Client: My target is a Mycobacteriales RNA polymerase sigma24 factor, and my starting binder is a nanobody.

Target: MSETAEDEALLVAALRAGDERAFARLVDRYAPSMLRVARGYVPSHEVAEDVVQETWIALFGGISKFEGRSSVRTWLFAVLVNIAKNRGVRERRTSEGSNDSTKTVDSRRFRPANDPEWPGHWREEAEPSPFPDTPEGSALGAELVAVAQREIDRLPERQRVVVTMRDVLGLDSDEVCELLDLSVGNQRVLLHRGRSMVRAALESYLQEEGR

Nanobody: QVQLQESGGGLVQPGGSLRLSCAASGFTFSDHSMYWVRQAPEKGLEWVSTIKSDGSKKYYKDSVKGRFTVSRDNAKNTLYLQMNSLKPEDAAQYYCAKPRYGGTAYLGPLEKTLYRGQGTQVTVSS

What does the site look like?

Consultant: It combines the target's Glu67 to Ser71 loop, a helical face from Thr74 to Lys85, and an acidic stretch between Asp172 and Val184. All structures and binding effects here are computed, not measured. Numbering is sequential along each chain and follows no antibody scheme.

Client: Each round compares a nanobody mutation with the reference, the best design so far. How does p.Gly102His in CDR3 fare?

Consultant: It is expected to be a much weaker binder. Gly102 makes backbone hydrogen bonds to the target's Glu178 and Asp181, whereas the histidine variant cannot be placed reliably. This close approach may depend on glycine's small size and flexibility.

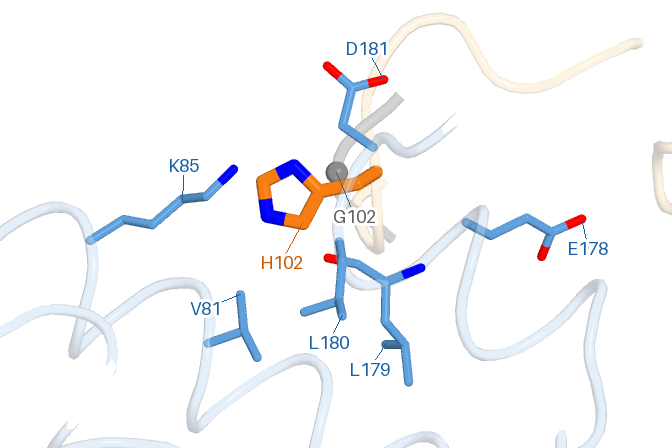
The p.Gly102His mutation, with the old residue gray, the new one orange, and target residues including Glu178 and Asp181 blue. Only one of the repeated predictions is pictured each time, with dashes for its possible hydrogen bonds; the text goes by what most predictions agree on, which may be fewer bonds.

Client: What about p.Ser33His in CDR1?

Consultant: A weaker binder is expected. Ser33 hydrogen-bonds to the target's Asp174 and Glu178, and histidine leaves the binding geometry uncertain. A small hydroxyl probably fits beside these carboxylates better than a ring does.

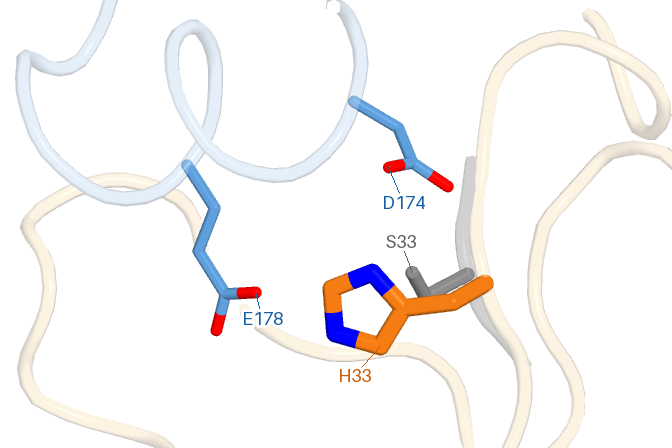
The p.Ser33His mutation with target Asp174 and Glu178.

Client: And p.Ser53Arg in CDR2?

Consultant: Expect a far weaker binder. Ser53 sits against the target's Asp174, hydrogen-bonding through both backbone and side chain. Arginine yields no dependable model of the complex, so its bulk may outweigh any benefit from its complementary charge.

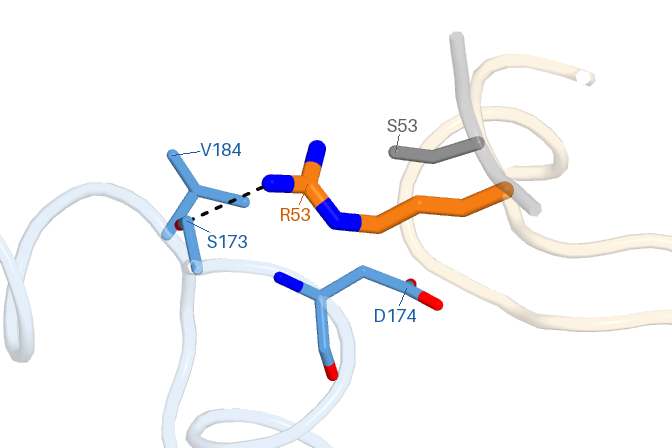
The p.Ser53Arg mutation with target Ser173, Asp174 and Val184.

Client: What does p.Arg100Lys in CDR3 do?

Consultant: Predicted binding is about the same, so the starting design remains the reference. Neither residue makes a lasting contact with the target, and the positive charge is preserved.

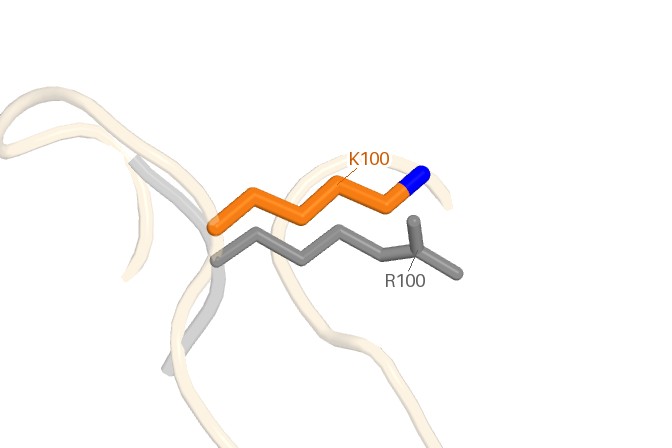
The p.Arg100Lys mutation, with no target residue close enough to draw.

Client: How about p.Leu110Trp, also in CDR3?

Consultant: That variant is expected to be a much weaker binder. Leu110 rests against the target's Arg69, while tryptophan gives no trustworthy arrangement. The space may suit a leucine but not a broad, rigid indole.

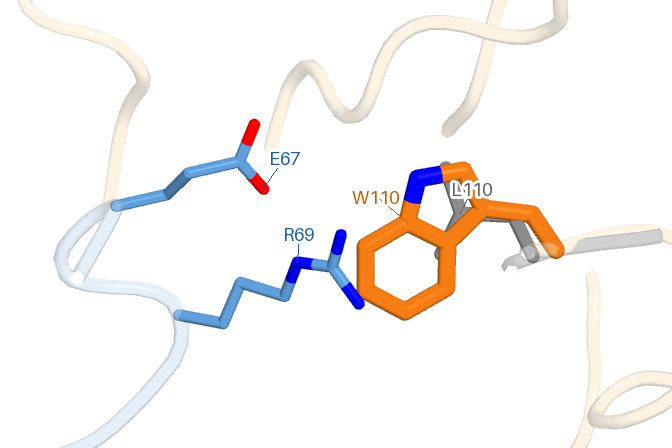
The p.Leu110Trp variant laid onto the earlier design's pose, with target Glu67 and Arg69.

Client: What happens with p.Tyr101Pro in the same loop?

Consultant: It is expected to be a stronger binder and becomes the reference. Tyr101 only grazes the target's Glu178 and Asp181, and proline just brushes Asp181, so contacts do not explain the gain. Proline restricts the backbone and may help hold CDR3 in a suitable shape.

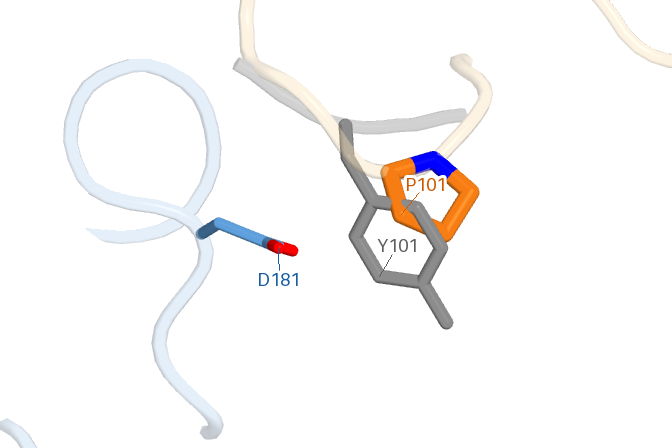
The p.Tyr101Pro mutation with target Asp181.

Client: With Pro101 carried forward, what does p.Gly102Leu do?

Consultant: The expectation is a far weaker binder. In this reference, Gly102 only skims the target's Asp181. Leucine reaches target Ala78 and Leu179, but the nanobody shifts. Some contacts form, including binder Leu107 with target Trp75, while binder Pro99, Ala105 and Tyr106 lose theirs with target Glu178, Arg69 and Ser70, respectively. As with histidine, a bulky side chain seems hard to accommodate here.

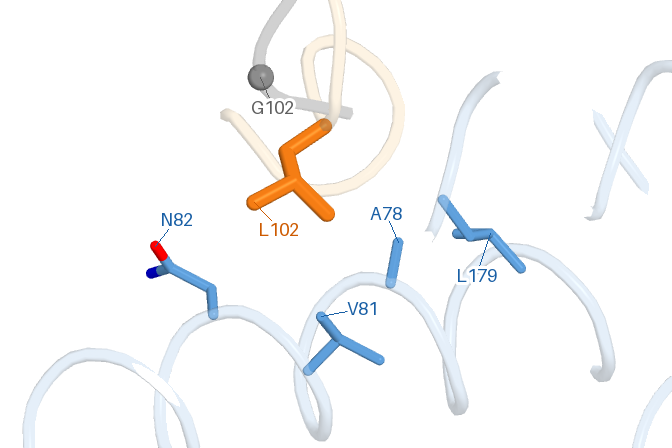
The p.Gly102Leu mutation, with the old binder laid onto the new pose beside target Ala78, Val81, Asn82 and Leu179.

Client: And nearby, p.Thr104Ile?

Consultant: It is expected to bind about equally well, and the reference stays. Threonine has no consistent target partner, while isoleucine meets the target's Ala78. An extra hydrophobic contact does not necessarily improve a design.

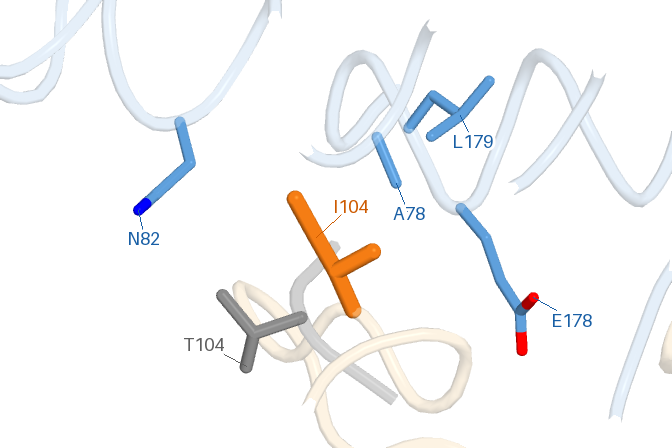
The p.Thr104Ile mutation with target Ala78, Asn82, Glu178 and Leu179.

Client: Back in CDR1, how does p.Ser33Tyr fare?

Consultant: A much weaker binder is expected. Serine hydrogen-bonds to the target's Asp174 and Glu178 in the reference, and the tyrosine variant has no reliable placement. Tyrosine also carries a hydroxyl, but on a long aromatic arm. Together with histidine, it suggests that this spot has little room for rings.

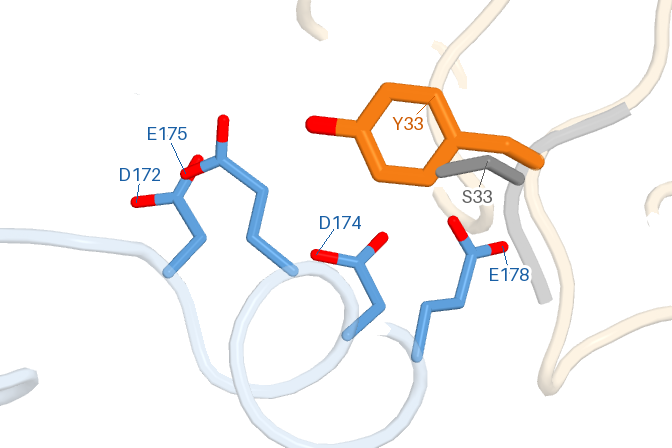
The p.Ser33Tyr mutation with target Asp172, Asp174, Glu175 and Glu178.

Client: What about p.Tyr106Pro in CDR3?

Consultant: This one is expected to be a weaker binder. Tyr106 spans the site, touching the target's Ser70, Thr74, Ala78, Glu178 and Leu179 and hydrogen-bonding to Glu178. Proline keeps only the Ala78 contact. Losing both the broad ring and its hydroxyl probably accounts for the decline.

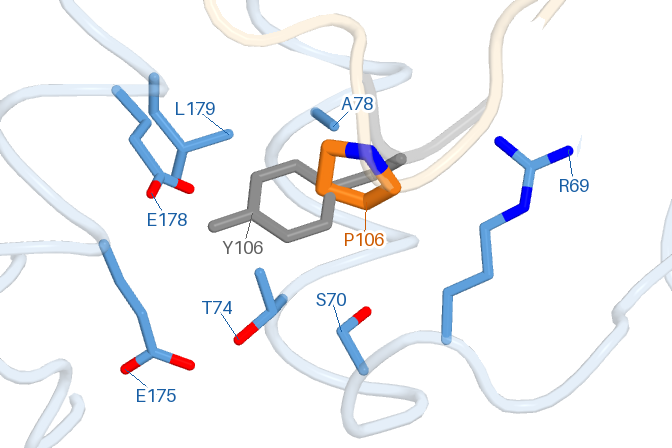
The p.Tyr106Pro mutation with target residues including Ser70, Thr74, Ala78, Glu178 and Leu179.

Client: And at the neighboring position, p.Leu107Phe?

Consultant: It is expected to be a much stronger binder, so Phe107 joins Pro101 in the reference. Leucine touches the target's Ala78 and Val79. Phenylalanine keeps both and adds Trp75 and Asn82, suggesting that its flat ring covers this largely hydrophobic helical face more fully. Elsewhere, binder Gly102 regains its backbone hydrogen bond with target Glu178, while binder Ser33 loses its bond to target Asp174.

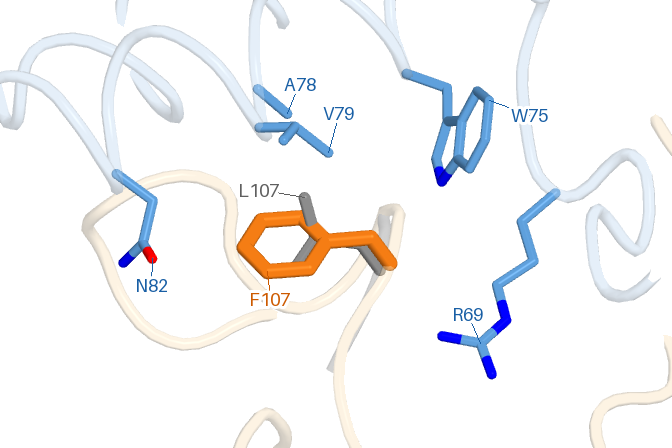
The p.Leu107Phe mutation with target residues including Trp75, Ala78, Val79 and Asn82.

Client: On that background, what does p.Tyr59Ile in CDR2 do?

Consultant: Expected binding is essentially unchanged, and Tyr59 stays. Tyrosine lies against the target's Arg69 and Ser70, whereas isoleucine only brushes Gly68 and Arg69. Other changes may balance out: binder Ser33 and Gly102 gain hydrogen bonds to target Asp174 and Asn82, respectively, while the losses include binder Thr50's bond to the target's Arg69 backbone.

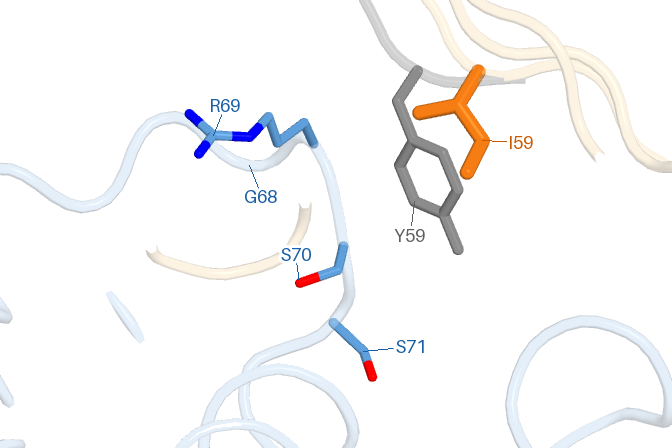
The p.Tyr59Ile mutation with target Gly68, Arg69, Ser70 and Ser71.

Client: How does p.Gly108Ala in CDR3 compare?

Consultant: Expect a far weaker binder. Alanine keeps glycine's backbone hydrogen bond to the target's Arg69, but the nanobody moves. Although binder Ser33 and Gly102 gain hydrogen bonds, Thr50 loses its bond to target Arg69, and binder Lys52 and Ser53 lose close packing with target Glu175 and Asp174. Even a methyl group may disturb a loop shape that relies on glycine.

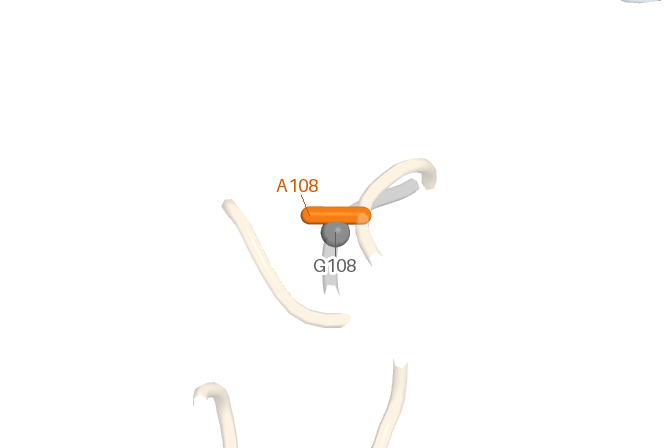
The p.Gly108Ala mutation, with no target residue near enough to show.

Client: And p.Gly108Leu?

Consultant: It too is expected to be a much weaker binder. Glycine's backbone bonds to the target's Arg69, but with leucine the complex is too uncertain to assign contacts. Since both a small and a large side chain fare badly, backbone freedom is plausibly what matters.

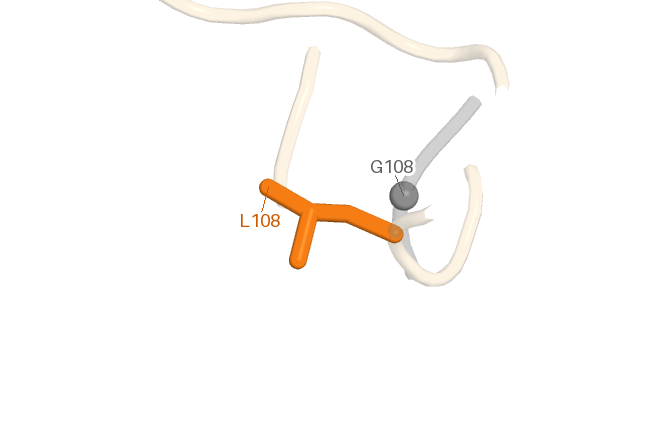
The p.Gly108Leu mutation, with no target residue within drawing range.

Client: What happens with p.Lys52Glu in CDR2?

Consultant: A far weaker binder is the prediction. In the reference, Lys52 forms salt bridges with the target's Asp172, Asp174 and Glu175. Glutamate puts a negative charge beside those same residues, probably turning attraction into repulsion. Binder Trp47, Thr50 and Ser53 also lose contacts.

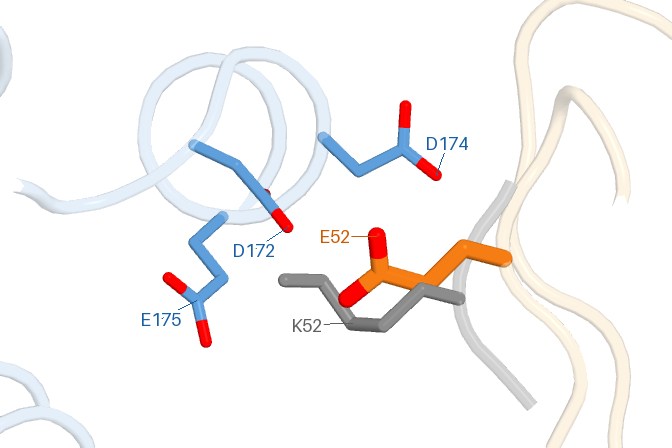
The p.Lys52Glu mutation with target Asp172, Asp174 and Glu175.

Client: Which design is best overall?

Consultant: The p.Tyr101Pro/p.Leu107Phe variant. It is expected to be a much stronger binder than the starting design, and its interface is modelled with confidence.

Sequence: QVQLQESGGGLVQPGGSLRLSCAASGFTFSDHSMYWVRQAPEKGLEWVSTIKSDGSKKYYKDSVKGRFTVSRDNAKNTLYLQMNSLKPEDAAQYYCAKPRPGGTAYFGPLEKTLYRGQGTQVTVSS

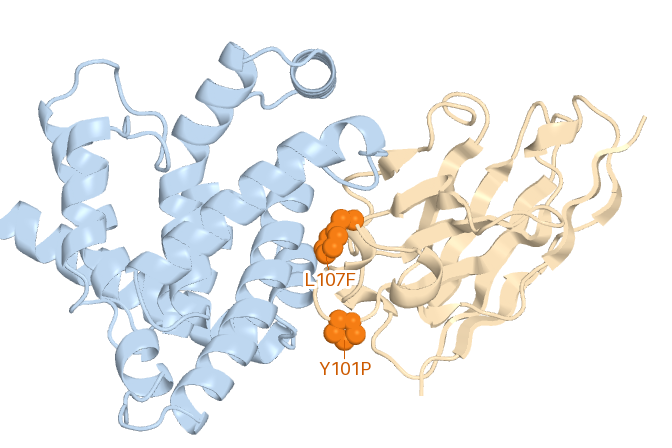
The whole final complex, with the target pale blue, the binder pale orange, and its Pro101 and Phe107 side chains as orange spheres.

Client: So what does this target want from a binder?

Consultant: The predictions favor aromatic coverage from CDR3, with Tyr106 spanning the site and Phe107 on the target helix around Trp75 and Val79. At the acidic stretch, they favor a positive side chain at binder position 52 and small polar serines at 53 and 33, although Ser33 has no steady contact in the final model. Around the target's Arg69, the binder supplies framework Trp47, a hydrogen bond from Thr50, and the moderately sized hydrophobic Leu110.

Loop shape appears to matter too. The predictions favor proline at binder position 101 and glycine at 102 and 108, with the CDR3 backbone bonding to target Glu178 and Arg69. Binder positions 59, 100 and 104 tolerate the mutations tried without a clear gain. The predictions disfavor bulk at 33, 53, 102 and 110, even a small side chain at 108, proline at 106, and a negative charge at 52.